The starting design was a nanobody of 115 residues, modelled against an excinuclease ABC C subunit domain protein from Cyanobacteriota.

Target sequence: MPTNDSDLQIQARRILDAIAFIPFEQCQPLTRGFETIPARPGIYAIRHRTDGLLYIGKTKSLRGRFSGGHKAFLWAWLDKYSAEDIRIAVQTISHWQNPALLLELEAIILRATEPPYNVQIPTEM

Starting design: QLQLVESGGGLVQAGGSMRLSCAASRNSDAIVDGWHRQAPGKQRELVAKILGVFDLYADSVKGRFTISRDNTKNTVYLQMNSLKVEDTAVYYCAAREKFSARNYWGQGTQVTVSS

Predicted starting complex, target first:
């Protein structure tokens, strides 16, 4: 999908504003069953109160992604973080009409942020 | 072993300008990438951050503060213009080592804006 770098960076910036830059207190706390998280496609961040961004991912169902357990929560537990210091920020995406664009946006975001729990960070060509 | 050295703080009159800098020790893998501040009795808040090609600012400083980085020196600057009394705080730079979830913080530098 051909789009210029400045357009992609504007779109990536909007996602970052929604999931990485909002205040921690506005992020959603961990709840049983994740009822406050919509069962819709989207991109999400797992945030720590003081150490910041831990993980970024995308999924067809935001609630579904967390309901079976998320590997980032296991790693946070191994790092001795308290659950009350972990929150989730989500941005729903109404249309997954262009999977290549979404992968490209995710790659831009992951290269810029390098979250410690993302095992694979896309390499820029 | 990582040391972050903040400098540039002090007293300034409202409407004035000030530039903060923060450098990591020369043999550090850590990337200095942002500034936070803490006013008395308040929680520490993000002021500005560099994430790759993106510059992020708190709404309260947007248009007045500019963050920049000199990658050859692993140094980050915060240019603060049109300072207001509510900008009075201890300013901390932040860094993260690659492959670590934990942040490092500097000792902080006091910025005091008088009316």
């Amino acid at each position: 999908m051909p789009t210029n770098d400045s357009d992609l960076q504007i779109q990536a910036r909007r996602i970052l504003d929604a999931i990485a830059f909002i205040p921690f207190e506005q992020c959603q706390p961990l709840t049983r069953g994740f009822e406050t998280i919509p069962a819709r496609p989207g991109i999400y961040a797992i945030r720590h109160r003081t150490d910041g961004l831990l993980y970024i991912g995308k999924t067809k169902s935001l609630r579904g992604r967390f309901s079976g357990g998320h590997k980032a929560f296991l790693w946070a537990w191994l790092d001795k973080y308290s659950a009350e210091d972990i929150r989730i920020a989500v941005q729903t995406i109404s249309h997954w009409q262009n999977p290549a664009l979404l992968l490209e946006l995710e790659a831009i975001i992951l290269r810029a942020t390098e979250p410690p729990y993302n095992v694979q960070i896309p390499t820029e060509m | 072993q990582l040391q972050l050295v903040e400098s540039g703080g002090g007293l300034v009159q409202a409407g004035g300008s000030m530039r903060l800098s923060c450098a990591a020790s020369r043999n550090s893998d850590a990337i200095v990438d942002g500034w936070h501040r803490q006013a008395p009795g308040k929680q520490r808040e993000l002021v500005a951050k560099i994430l790759g090609v993106f510059d992020l600012y708190a709404d309260s400083v947007k248009g007045r503060f500019t963050i920049s980085r000199d990658n050859t020196k692993n140094t980050v600057y915060l240019q603060m213009n049109s300072l207001k009394v509510e900008d009075t705080a201890v300013y901390y730079c932040a860094a993260r080592e690659k492959f670590s979830a934990r942040n490092y913080w500097g000792q902080g530098t006091q910025v005091t804006v008088s009316s």

Residues are numbered sequentially along each chain, not by an antibody scheme. Every structure and binding effect described here was predicted by computation, not measured.

The nanobody sat on the target mainly through two loops. In CDR2, Leu51, Phe54 and Leu56 lay against a helical surface that included target Arg13, Leu16, Phe21 and Ala112, with framework Leu46 alongside. In CDR3, Ala101 rested among target loops, while Arg96, Arg102 and Asn103 formed hydrogen bonds to the target backbone.

## Candidate 1: positions 57 and 101

The first candidate combined Tyr57 to Phe in CDR2 with Ala101 to His in CDR3. The tyrosine had grazed target Phe21, and the alanine had rested against target Tyr81, Pro116 and Tyr117. The pair merited attention because it impaired predicted binding, and the starting design was retained. No reliable pose emerged. Histidine may have crowded the alanine's site, but neither mutation was tested alone.

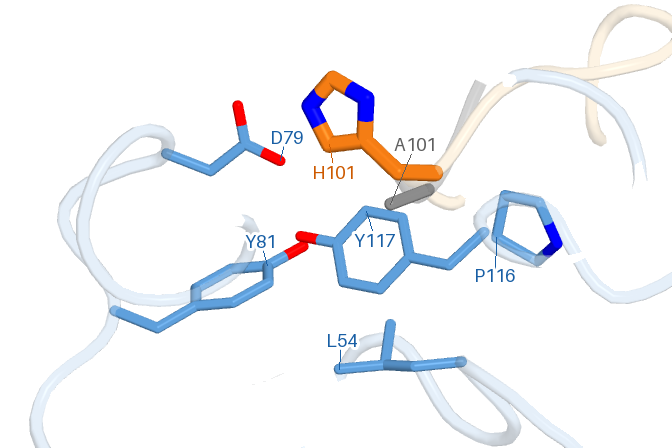
Ala101 to His, with the old side chain in gray, the new one in orange and target residues, including Tyr81, Pro116 and Tyr117, in blue. In every panel, a dashed line is a polar contact in that particular model; a bond that most other predictions lack is treated as absent in the text.

## Candidate 2: position 54

The next mutation to consider was Phe54 to Thr, in CDR2, where the ring had lain against target Gln9, Arg13, Leu16, Ile108 and Ala112. It hurt predicted binding severely and was discarded. The complex could not be modelled with confidence. A small, polar threonine probably could not cover the helical surface that the ring had spanned.

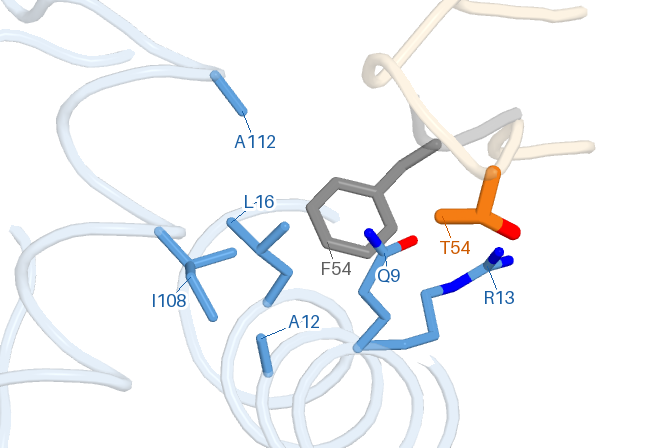
Phe54 to Thr, superimposed on the earlier design's pose, near target Arg13, Leu16 and Ile108.

## Candidate 3: position 100

CDR3 was modified through Ser100 to Phe, at a residue that only brushed target Pro116. Predicted affinity rose, and this became the best design so far. The phenylalanine made equally little contact with Pro116, so direct packing did not explain the gain. Binder Lys62 no longer lay near target Arg13, which may have eased repulsion between their positive charges.

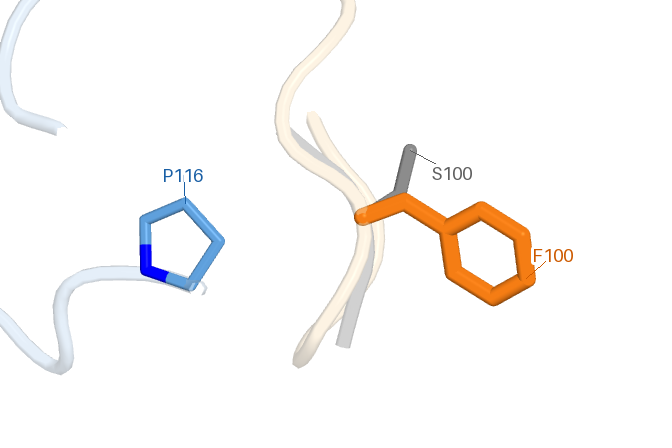
Ser100 to Phe beside target Pro116.

## Candidate 4: positions 54 and 102

Phe54 to Tyr added a hydroxyl to the ring lying on the target helices. Arg102 to Gly removed a CDR3 side chain that had contacted target Asp51 and Tyr81 and hydrogen-bonded to the backbone of target Asp79. The prediction placed the pair far below the best design so far, and it was dropped. With no dependable pose, this candidate could not distinguish the cost of burying a hydroxyl from that of losing the arginine.

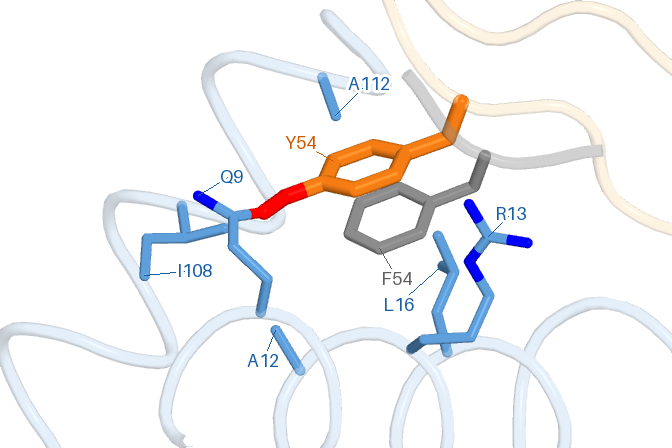
Phe54 to Tyr among target Gln9, Arg13, Leu16 and Ile108.

## Candidate 5: position 102

Arg102 to Gly was then made alone, again removing the side chain that reached target Asp51, Asp79 and Tyr81. It was informative because it greatly impaired predicted binding, and the arginine stayed. The pose was uncertain, but lost contacts and a more flexible loop were plausible causes. Since this mutation sufficed for a large loss, the effect of Tyr54 remained unknown.

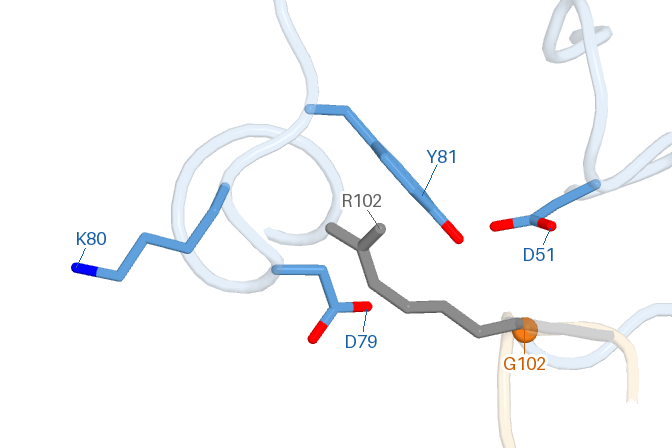
Arg102 to Gly near target Asp51, Asp79, Lys80 and Tyr81.

## Candidate 6: position 54

Phe54 to Lys returned to the ring that bridged target Leu16 and Ile108. It did great harm to predicted binding and was not kept. No trustworthy pose was obtained. Lysine would presumably have brought a positive charge into a largely nonpolar site, close to the like charge of target Arg13.

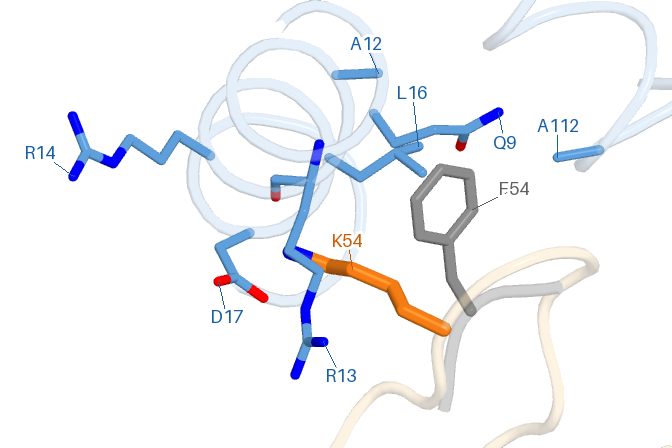
Phe54 to Lys, superimposed on the earlier design's pose, near target Arg13, Leu16 and Asp17.

## Candidate 7: position 101

Through Ala101 to Pro, CDR3 was altered where it met target Tyr81, Pro116 and Tyr117. Computed affinity rose, and Pro101 joined Phe100 in the best design so far. Proline kept the same partners, although binder Leu56 lost its contact with target Arg13. The compact ring may have suited its aromatic neighbours while holding the loop in its bound shape.

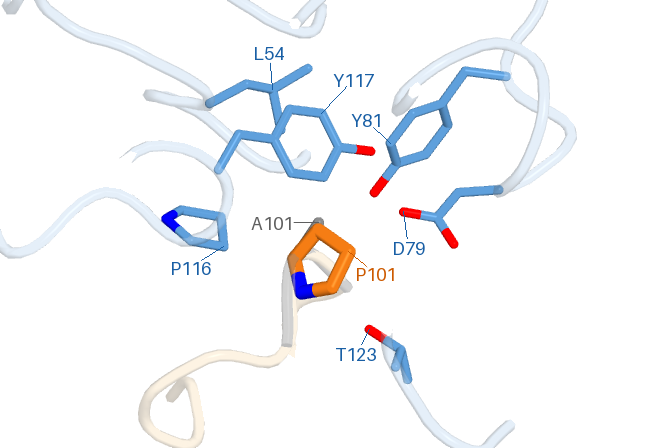
Ala101 to Pro against target Tyr81, Pro116 and Tyr117.

## Candidate 8: position 96

Arg96 to His replaced a CDR3 residue that had donated a hydrogen bond to the backbone of target Glu114. Modelling ranked it below the best design so far, which kept its arginine. Histidine made no persistent contact with the target, probably because it was too short to reach that backbone.

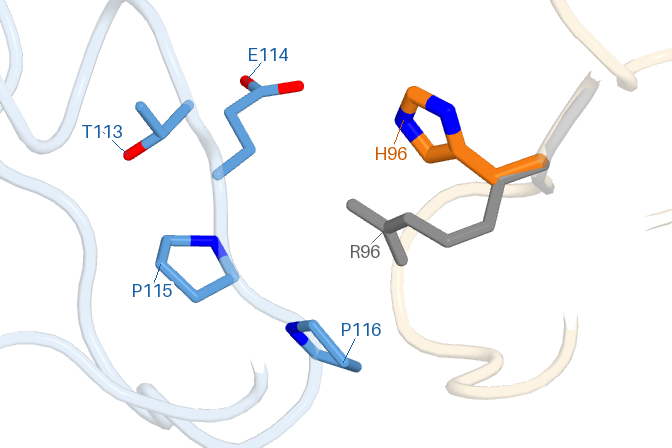
Arg96 to His near target Thr113, Glu114, Pro115 and Pro116.

## Candidate 9: positions 99 and 101

Phe99 to Tyr and Pro101 to Leu were combined in CDR3. The phenylalanine had touched target Val119, and the proline target Tyr81, Pro116 and Tyr117. The pair was notable for sharply impairing predicted binding, and was set aside. No convincing pose resulted. Leucine may have been too bulky or too flexible, but the added hydroxyl could also have contributed.

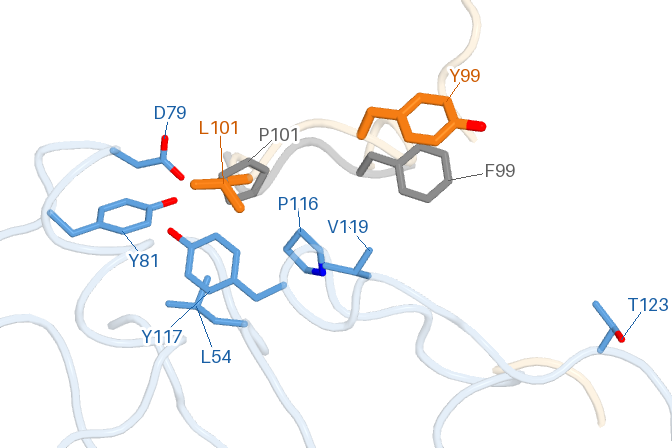
Pro101 to Leu and Phe99 to Tyr near target Tyr81, Pro116, Tyr117 and Val119.

## Candidate 10: positions 51 and 103

The next case paired Leu51 to Val with Asn103 to Tyr. In CDR2, the leucine had contacted target Ala112 and Thr113. In CDR3, the asparagine had hydrogen-bonded to the backbone of target Thr50 and, through its own backbone, to target Asp51. Predicted binding suffered heavily, and neither mutation was kept. The pose was unresolved, so valine's shorter reach and tyrosine's bulk at a polar contact both remained possible explanations.

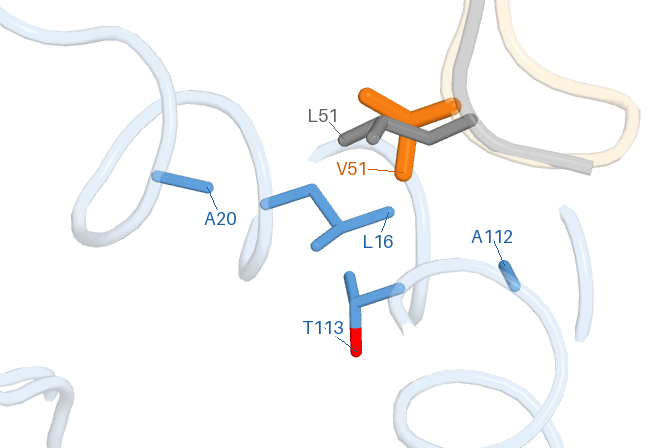
Leu51 to Val near target Leu16, Ala20, Ala112 and Thr113.

## Candidate 11: position 29

CDR1 was modified through Asp29 to Gly, at a residue with no lasting target contact. Predicted affinity held about steady, and the mutation was not carried forward. Glycine likewise stayed clear of the target, which probably explained the tolerance. Binder Arg96 gained a hydrogen bond to the backbone of target Thr113, without evident benefit.

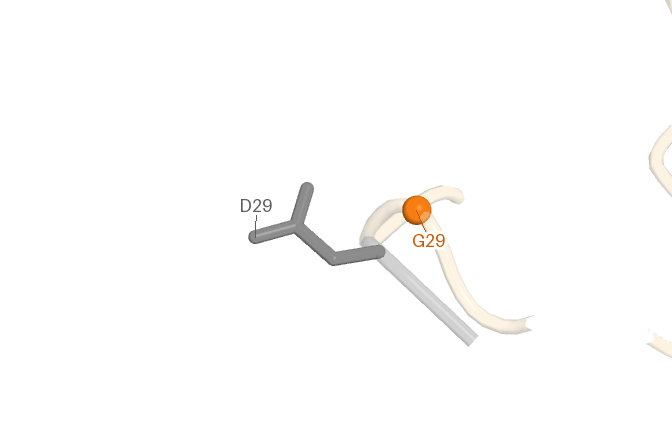
Asp29 to Gly, with no target residue near enough to be drawn.

## Candidate 12: position 54

Phe54 to Asp removed the ring that by now touched target Ala12 as well as its original helical partners. The computation put it far below the best design so far, and it was rejected. The binder could not be placed reliably. Although target Arg13 offered an opposite charge, the losses with threonine, lysine and aspartate together suggested that this site needed a large nonpolar surface.

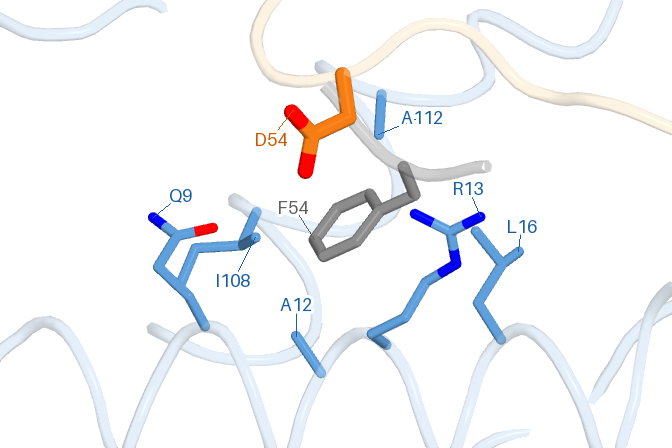
Phe54 to Asp among target Ala12, Arg13, Leu16 and Ile108.

## Candidate 13: position 99

Phe99 to Val shortened the CDR3 side chain that lay against target Val119. It deserved notice because it strongly impaired predicted binding, and Phe99 was retained. No credible pose was found. In this design, the ring may have supplied packing or loop support that valine could not.

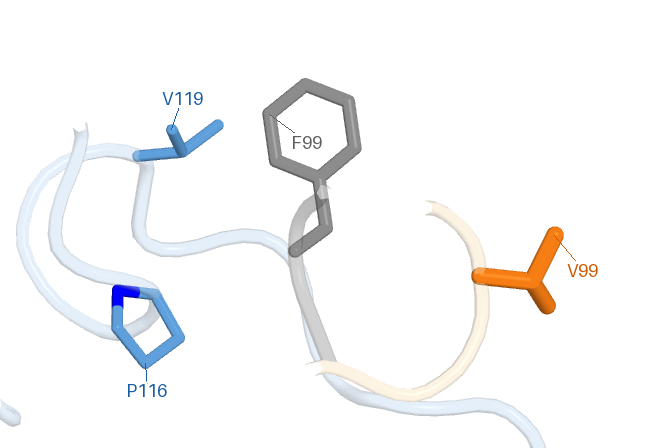
Phe99 to Val, superimposed on the earlier design's pose, near target Pro116 and Val119.

## Candidate 14: positions 56 and 99

Next came Leu56 to Val with Phe99 to Tyr. The CDR2 leucine had contacted target Leu16 and Phe21, and the phenylalanine target Val119. The pair hurt predicted binding badly and was discarded. Tyr99 still met Val119, but Val56 reached only Phe21. Binder Leu46 and Lys49 lost contact with that target ring as binder Leu51 gained it, and Phe54 lost target Ala12. This suggested disturbed packing around CDR2, although neither mutation was isolated.

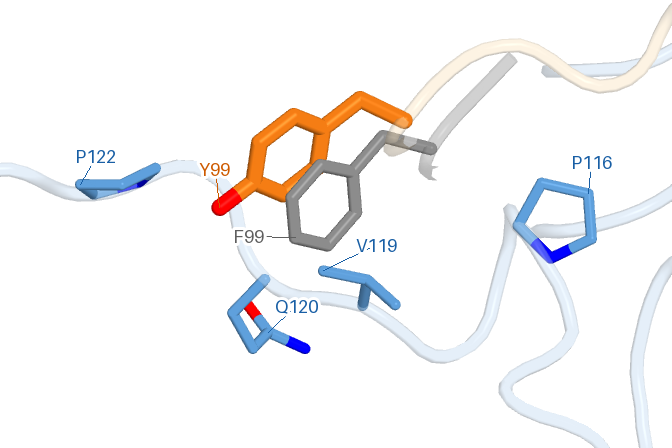
Phe99 to Tyr near target Pro116, Val119, Gln120 and Pro122.

## Candidate 15: positions 56 and 58

CDR2 was changed through Leu56 to Met and Ala58 to Tyr. The leucine had rested on target Leu16 and Phe21, and the alanine had scarcely reached Phe21. Predicted affinity rose, and both mutations entered the best design so far. Met56 kept the leucine's partners and added target Arg13 and Asp17, while Tyr58 lay against target Pro23. The longer side chains probably covered more of the surface, but their contributions could not be separated.

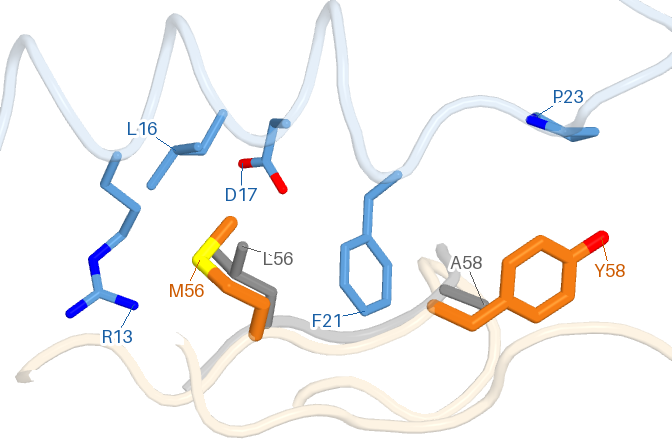
Leu56 to Met and Ala58 to Tyr near target Arg13, Leu16, Asp17, Phe21 and Pro23.

## Candidate 16: position 99

Phe99 to Val was repeated in the design carrying Met56 and Tyr58, where the ring only skimmed target Pro116. The prediction placed it roughly level with the best design so far, which remained unchanged. Valine contacted target Val119 and Gln120. The contrast with candidate 13 suggested that broader CDR2 packing had made the ring less important.

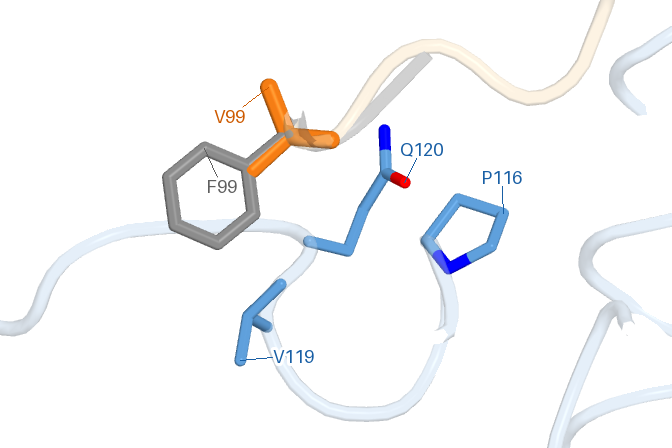
Phe99 to Val beside target Pro116, Val119 and Gln120.

## Candidate 17: position 52

Gly52 to Leu added a side chain where the CDR2 backbone had hydrogen-bonded to that of target Ala112. It was instructive because it greatly weakened predicted binding, and it was not adopted. Leucine lay against target Arg111 instead, and binder Leu51 lost target Leu16. Binder Arg96 exchanged its bond to the backbone of target Glu114 for bonds to those of target Asp51 and Leu53. Glycine had probably allowed a close approach that leucine obstructed.

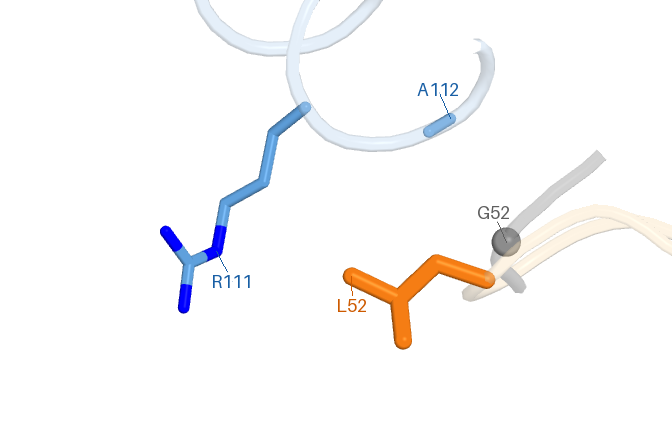
Gly52 to Leu beside target Arg111 and Ala112.

## The resulting design and the target's preferences

Candidate 15 was the best design overall, with predicted binding far better than that of the start. It carried Leu56 to Met, Ala58 to Tyr, Ser100 to Phe and Ala101 to Pro.

Final design: QLQLVESGGGLVQAGGSMRLSCAASRNSDAIVDGWHRQAPGKQRELVAKILGVFDMYYDSVKGRFTISRDNTKNTVYLQMNSLKVEDTAVYYCAAREKFFPRNYWGQGTQVTVSS

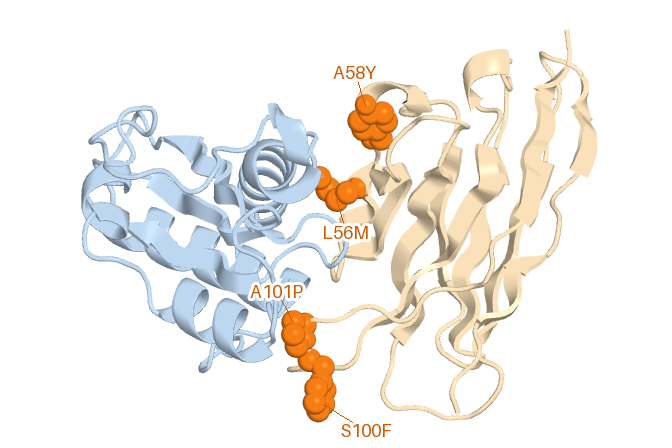
The final complex, with the target in pale blue, the binder in pale orange and side chains that differ from the start as orange spheres.

Against the target helices, the predictions favored broad nonpolar packing from CDR2. Phe54 spanned target Leu16 and Ile108, Gly52 let the backbones meet, and the pair Met56 and Tyr58 extended coverage across target Phe21 to Pro23. Against the target loops, they favored a compact, rigid proline at binder position 101 and long arginines at 96 and 102 that could reach the target backbone. Phe100 was also preferred, despite little direct contact. The final model further included hydrogen bonds from Asn103 and salt bridges from binder Lys62 and Lys98 to target Asp17 and Glu114 respectively, none of them tested in isolation.

The predictions disfavored small polar or charged residues at binder position 54, bulk at 52, and shorter replacements for either arginine. Position 29 tolerated glycine, whereas position 99 tolerated valine only in the design with the more extensive CDR2 contacts.